Designing a helical minibinder against 6-phosphogluconolactonase

The target is 6-phosphogluconolactonase from Alphaproteobacteria, an enzyme of the pentose phosphate pathway. The site lies mostly on helices and nearby loops, and mixes nonpolar side chains with acidic and polar ones. All structures and outcomes here are predicted by computer, and none has been checked by experiment.

Target sequence: MKLMSYPDSEMMMIDLANTLAGELNTVLFHAEQASIALPGGTTPGPLYDALCASSLDWNRVRVLPTDERLVPPDHPRSNEGMIRSRLLTGVAAEARMIGLRPGADGMAGLTERVRRALPLDILVLGMGADMHVASLFPGAPELEDALRPDAPPVMQITAPGQSEPRVSLTGPALRGATVVHILITGTAKRAALERAVEIDDPLLAPVCAVLGSATIHWAE

Starting binder, 63 residues arranged in two helices: DDDEIEEEDRYYIRTLEFHIGNLEALAEIYKNRGDDPRLKKAIRLIKRYKKKLEEYKEKLRAR

Backbone model:
Amino acid sequence: MKLMSYPDSEMMMIDLANTLAGELNTVLFHAEQASIALPGGTTPGPLYDALCASSLDWNRVRVLPTDERLVPPDHPRSNEGMIRSRLLTGVAAEARMIGLRPGADGMAGLTERVRRALPLDILVLGMGADMHVASLFPGAPELEDALRPDAPPVMQITAPGQSEPRVSLTGPALRGATVVHILITGTAKRAALERAVEIDDPLLAPVCAVLGSATIHWAE
Amino acid sequence: DDDEIEEEDRYYIRTLEFHIGNLEALAEIYKNRGDDPRLKKAIRLIKRYKKKLEEYKEKLRAR
């Protein structure tokens, strides 16, 4: 892993946005389309504000959430809704969202749509204070299955202590990504990262599933 | 040491200048579409990042 510390979170978001735009351009120089998976939560909002301003052939970019709450798409907790409102606007409005909500065709149909975007060219993850990534929570009943090499690329997850279920990209989808970025802020998340490195077990610290190849972006 | 710090500050100056340019182009898109909430947000960010840019430039002048 590589750890990058920034002078503040604002500069981190701008610099990471520029980095992601450059990486997307590199992919699009050699391929017809590029795929990027992005986290929900409050931390990446400023990243999306910055990234949406970047000049790209956005109509060749596929965007996925790394995970989703099974709530209506206009619900405040929807990761797709947040990404659409913050990122897929302005010049970036032409990008195509691949949502993680099963339709009438269930999880099998969702799996097929997700597979068409794999392997991910770029993966951006947050990390919880409990060291989870996406919705791969320590103690979730599905966690071990989701981390198996033969797991399907997307699975429904029972989130401990939460009322709504989650749909998450799984270990194979996350580990298969060409470029991995982990975005965290604050001292609590820095301490959680340090604990995850020491634990070195993705069943206890799910971020460990991707740490080896990740660039970690941290600011206070 | 001091050369590395000055190079880092020059990097962030270029990063801010590039991003401000992107935001100015984005603001024009929102203005043309009548998207006033997003236009106001873009204008606030441009102002904030121009202030931050000047702070980095002052750090270089102080050397």

Each mutant is made from the best design so far, the incumbent, and compared with it.

What does Y49W + K52R do to the starting design? Predicted binding is far weaker. On the binder's second helix, Tyr49 lies against target Glu10 and Ile14, while Lys52 forms salt bridges with target Asp8 and Glu10 and touches Met11. The mutant has no reliable pose, so contacts cannot show which enlarged side chain is responsible.

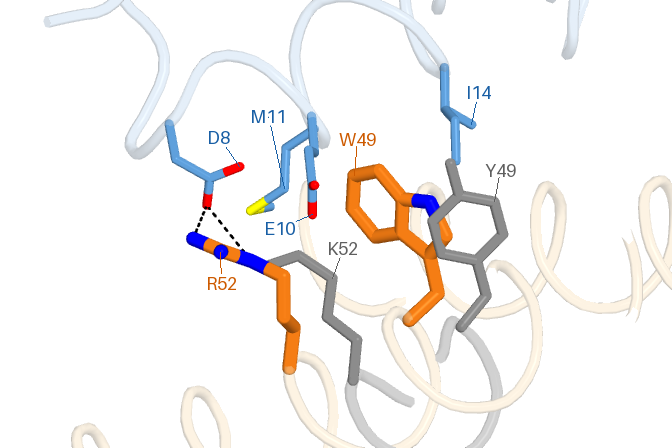
Y49W + K52R near target Asp8, Glu10, Met11 and Ile14, with old side chains gray, new ones orange and target residues blue. These views use one predicted model apiece and draw its polar contacts as dashes; the discussion ignores those that don't recur across predictions.

How does I29Y + K59E fare? It ranks lower. Binder Ile29, on the first helix, only grazes target Gly90 and Val91, whereas Tyr29 rests on target Ala53 in an altered pose. Binder position 59, on the second helix, makes no lasting contact with either charge. Both mutations are dropped.

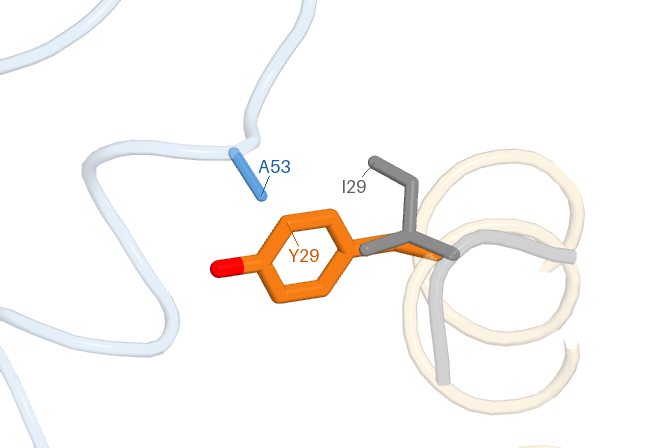
I29Y near target Ala53, with the old binder laid onto the new pose.

What happens with H19M + K52R? Predicted affinity is much lower. Binder His19, on the first helix, sits against target Ile14 and Ala50, and methionine gives up its ring and polar nitrogens. With no dependable pose and a second mutation present, the cause stays open.

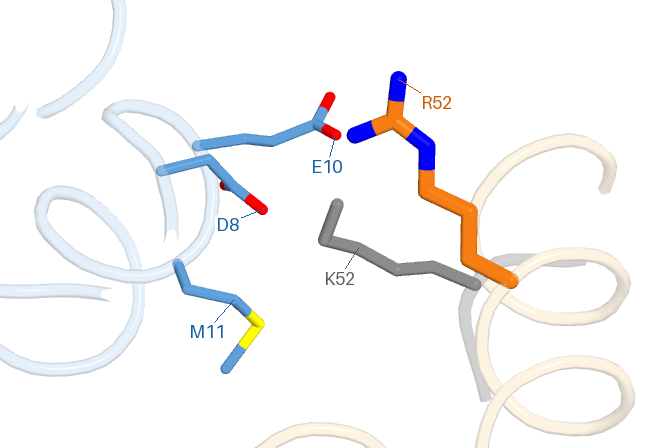
K52R near target Asp8, Glu10 and Met11, with the mutant laid onto the earlier design's pose.

What about I29Y alone? The ranking is essentially unchanged, and the incumbent stays. Tyr29 packs against target Gly90 and Val91, and binder Lys52 adds packing with target Glu10, but binder Leu26 loses Gly90. These changes may cancel. The earlier decline therefore seems to involve K59E, alone or in combination.

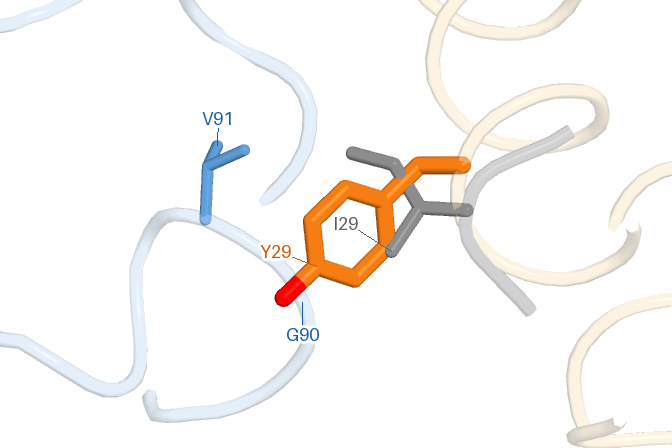
I29Y beside target Gly90 and Val91.

What is the effect of L26M? Predicted binding is weaker. Binder Leu26, on the first helix, covers target Ala53 and Gly90. The longer methionine also reaches target Cys52, but binder Tyr30 loses its hydrogen bond to target Thr89. The extra reach may unsettle this neighbor.

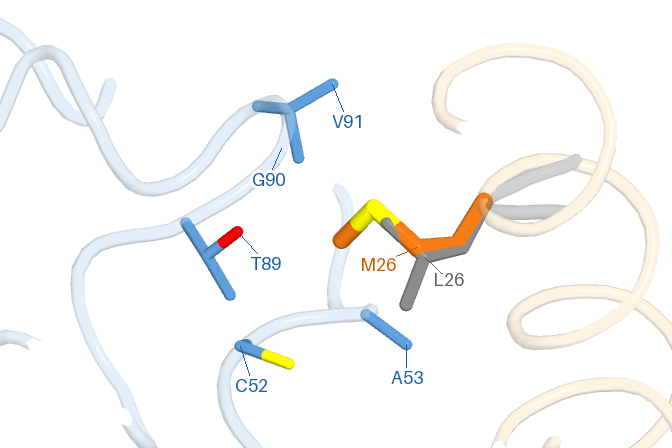
L26M among target Cys52, Ala53, Thr89, Gly90 and Val91.

How does L16W compare? It ranks far lower. Binder Leu16, on the first helix, makes a nonpolar contact with target Met11. No trustworthy pose emerges with tryptophan, plausibly because its double ring is too large for the space.

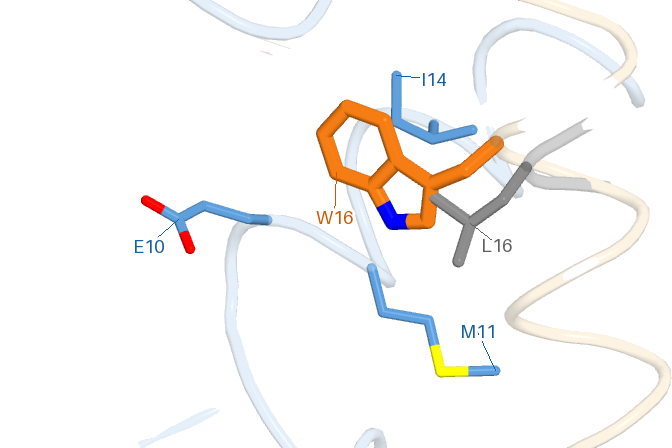
L16W near target Glu10, Met11 and Ile14.

What follows from Y30N? Predicted affinity falls sharply. Binder Tyr30, on the first helix, hydrogen-bonds to target Thr89 and lies against Gly90, while the shorter asparagine holds no steady contact. Binder Leu26 also loses Gly90, and binder Arg38 its side-chain hydrogen bond and packing with Thr89. Despite new contacts from binder Leu23 and Lys41, this loop appears to need tyrosine's reach.

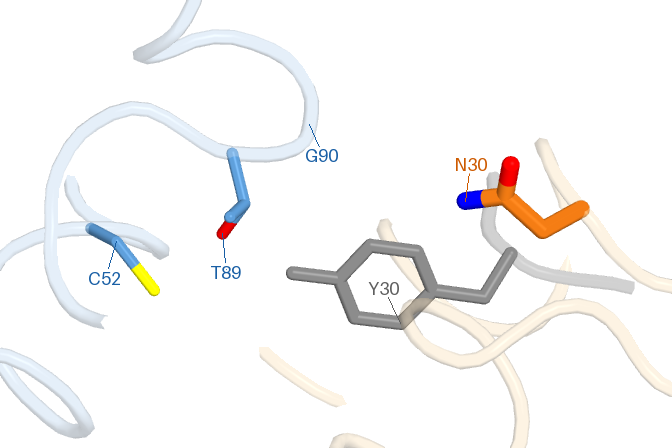
Y30N near target Cys52, Thr89 and Gly90.

How does L26F perform? Predicted binding is much weaker. Phenylalanine keeps target Ala53 and Gly90 and adds Cys52 and Val91, so the contacts do not explain the loss. Taken with L26M, it suggests that leucine's compact, branched shape fits better than a side chain that reaches further.

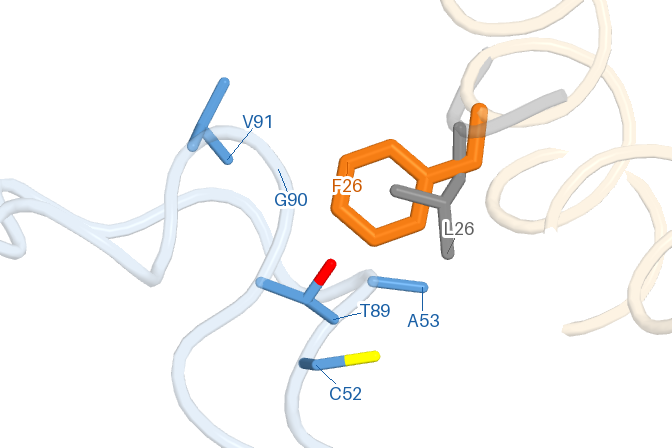
L26F among target Cys52, Ala53, Thr89, Gly90 and Val91.

What does L23Q + K52R bring? Predicted binding is stronger, and this mutant becomes the incumbent. Binder Leu23, on the first helix, only brushes target Ala53, whereas the amide of Gln23 hydrogen-bonds to the backbone of target Asp49. Arg52 keeps lysine's contacts with target Asp8, Glu10 and Met11. Binder Thr15 and Leu16 gain packing on target Ile14, and binder His19 gains a hydrogen bond to its backbone while leaving Ala50. The new hydrogen bonds may help, but neither mutation is tested alone, so the credit belongs to the pair.

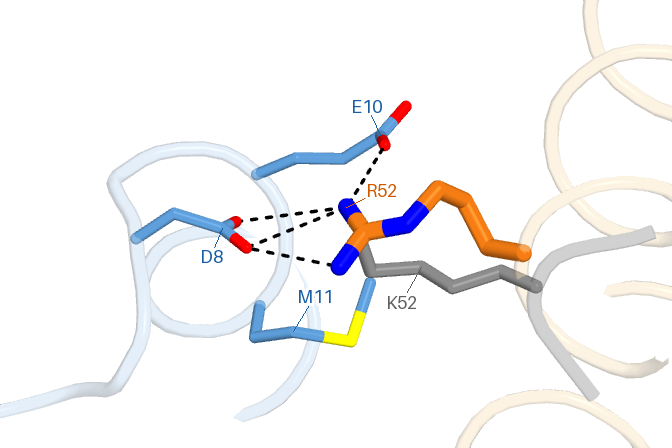
K52R beside target Asp8, Glu10 and Met11.

Where does L16G + F18Y land? It ranks far below the new incumbent, without a reliable pose. Binder Leu16 now touches both target Met11 and Ile14, and binder Phe18, on the same helix, rests on target Asn18. Glycine removes a nonpolar side chain and tends to destabilize helices, a plausible cause, though tyrosine's added hydroxyl may contribute.

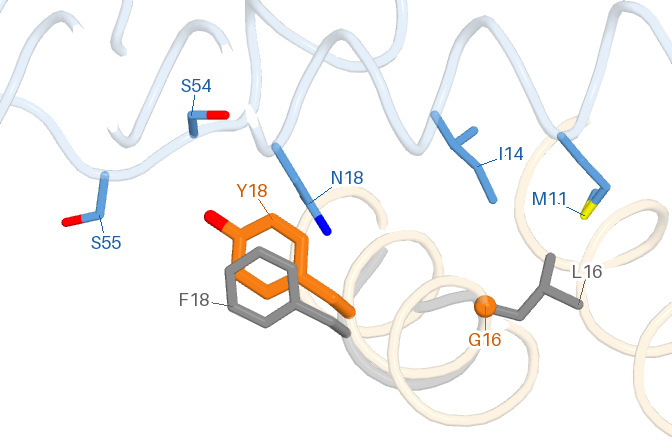
L16G + F18Y near target Met11, Ile14, Asn18, Ser54 and Ser55, with the mutant laid onto the earlier design's pose.

What comes of N22G? Predicted affinity is lower. Binder Asn22, on the first helix, packs against target Ala53, which glycine hardly reaches. Lost packing and a more flexible helix probably outweigh the contacts gained by binder Leu26 and Arg38.

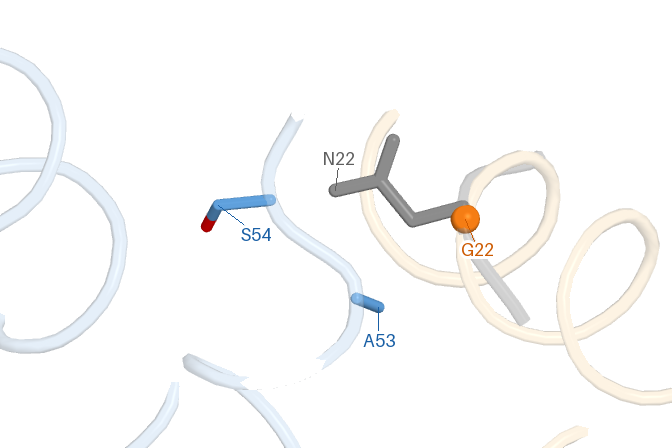
N22G near target Ala53 and Ser54.

How does L26M + R48D turn out? The mutant ranks lower. Met26 spreads onto target Cys52 and Val91, while binder Tyr30 loses a hydrogen bond to the backbone of target Gly90. On the binder's second helix, Arg48 forms a salt bridge with target Glu10, but the short, like-charged aspartate scarcely meets it. Since L26M was already unfavorable alone, the cost of R48D is uncertain.

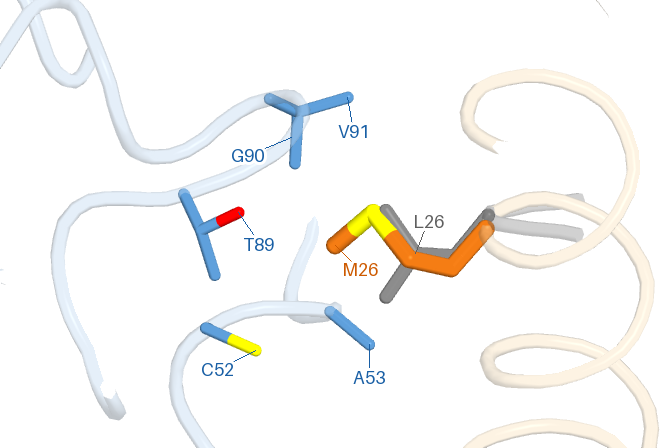
L26M among target Cys52, Ala53, Thr89, Gly90 and Val91.

What does Y49W do by itself? Predicted binding is weaker. In this incumbent, binder Tyr49 packs only on target Ile14. Tryptophan keeps that contact, adds target Glu10 and Ala50, and hydrogen-bonds to Glu10. These gains do not account for the result, though the larger ring may fit awkwardly.

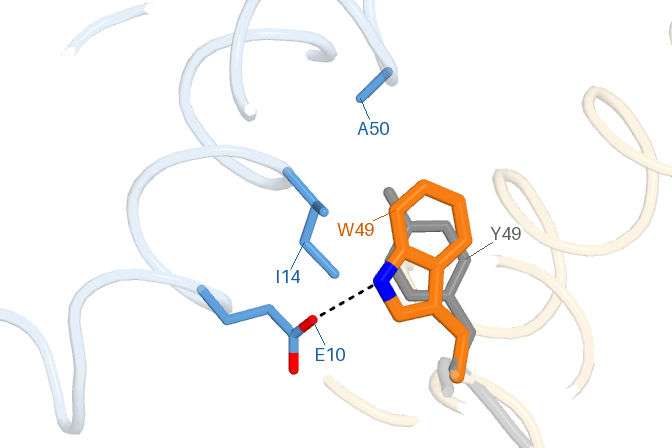
Y49W beside target Glu10, Ile14 and Ala50.

How does I29Y fare in the present background? Predicted affinity is higher, and the mutation is carried forward. Binder Ile29 only skims target Val91, whereas the tyrosine ring lies against both Gly90 and Val91. This time no contact is lost elsewhere, which may explain why a previously neutral mutation now helps.

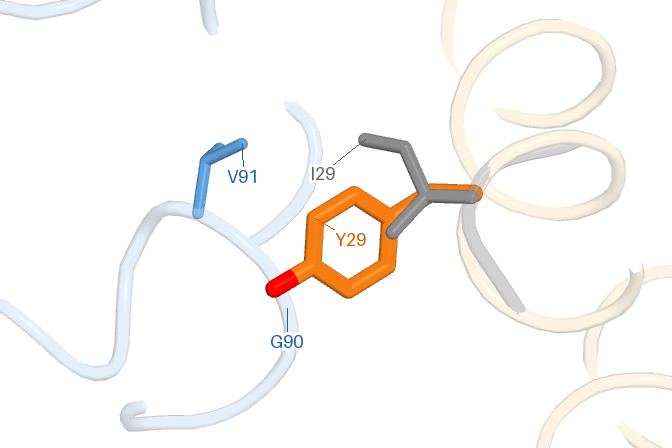
I29Y beside target Gly90 and Val91.

What is the result of L16R + Y29R? Predicted binding is far weaker, and no convincing pose is found. Binder Leu16 faces target Met11 and Ile14, and binder Tyr29 faces Gly90 and Val91. Charged arginines probably suit these nonpolar patches poorly, though their separate effects are unknown.

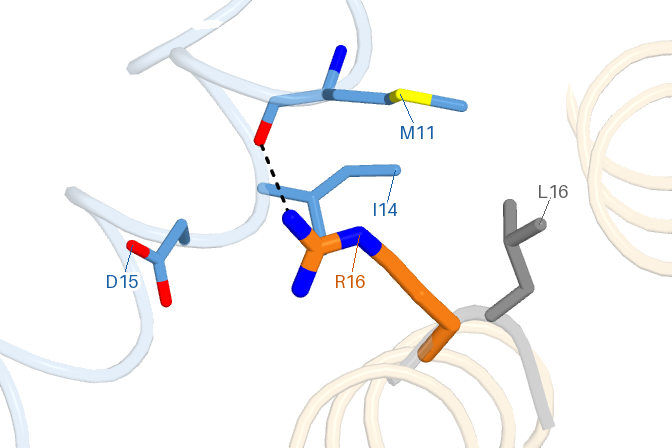
L16R near target Met11, Ile14 and Asp15.

The best design overall carries L23Q + I29Y + K52R. It ranks higher than the start, and its interface is predicted with confidence.

Final binder: DDDEIEEEDRYYIRTLEFHIGNQEALAEYYKNRGDDPRLKKAIRLIKRYKKRLEEYKEKLRAR

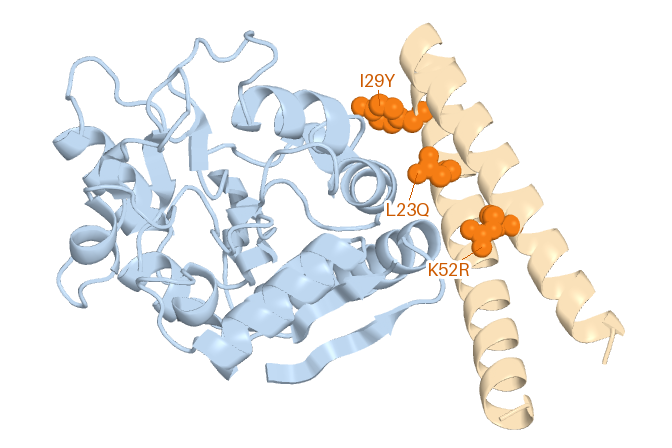
The final complex, with the target pale blue, the binder pale orange and side chains that differ from the start as orange spheres.

What does this target want from a binder? At target Met11 and Ile14, the predictions favor a medium-sized nonpolar side chain, binder Leu16, with Tyr49 preferred over tryptophan. Binder His19 also packs here and hydrogen-bonds to the Ile14 backbone and target Asn18. The best design meets target Asp8 and Glu10 with positive charge, from binder Arg48 and Arg52, and the backbone of target Asp49 with the amide of binder Gln23.

At target Ala53, the predictions favor binder Leu26 and a side chain at position 22, here asparagine. At the target's Thr89 to Val91 stretch they favor two binder tyrosines, Tyr29 for packing and Tyr30 for packing and hydrogen bonds. They disfavor extra bulk at binder positions 16, 26 and 49, shortening at 22 and 30, and, less certainly, charge against the nonpolar patches. Touching more target residues does not by itself improve predicted binding.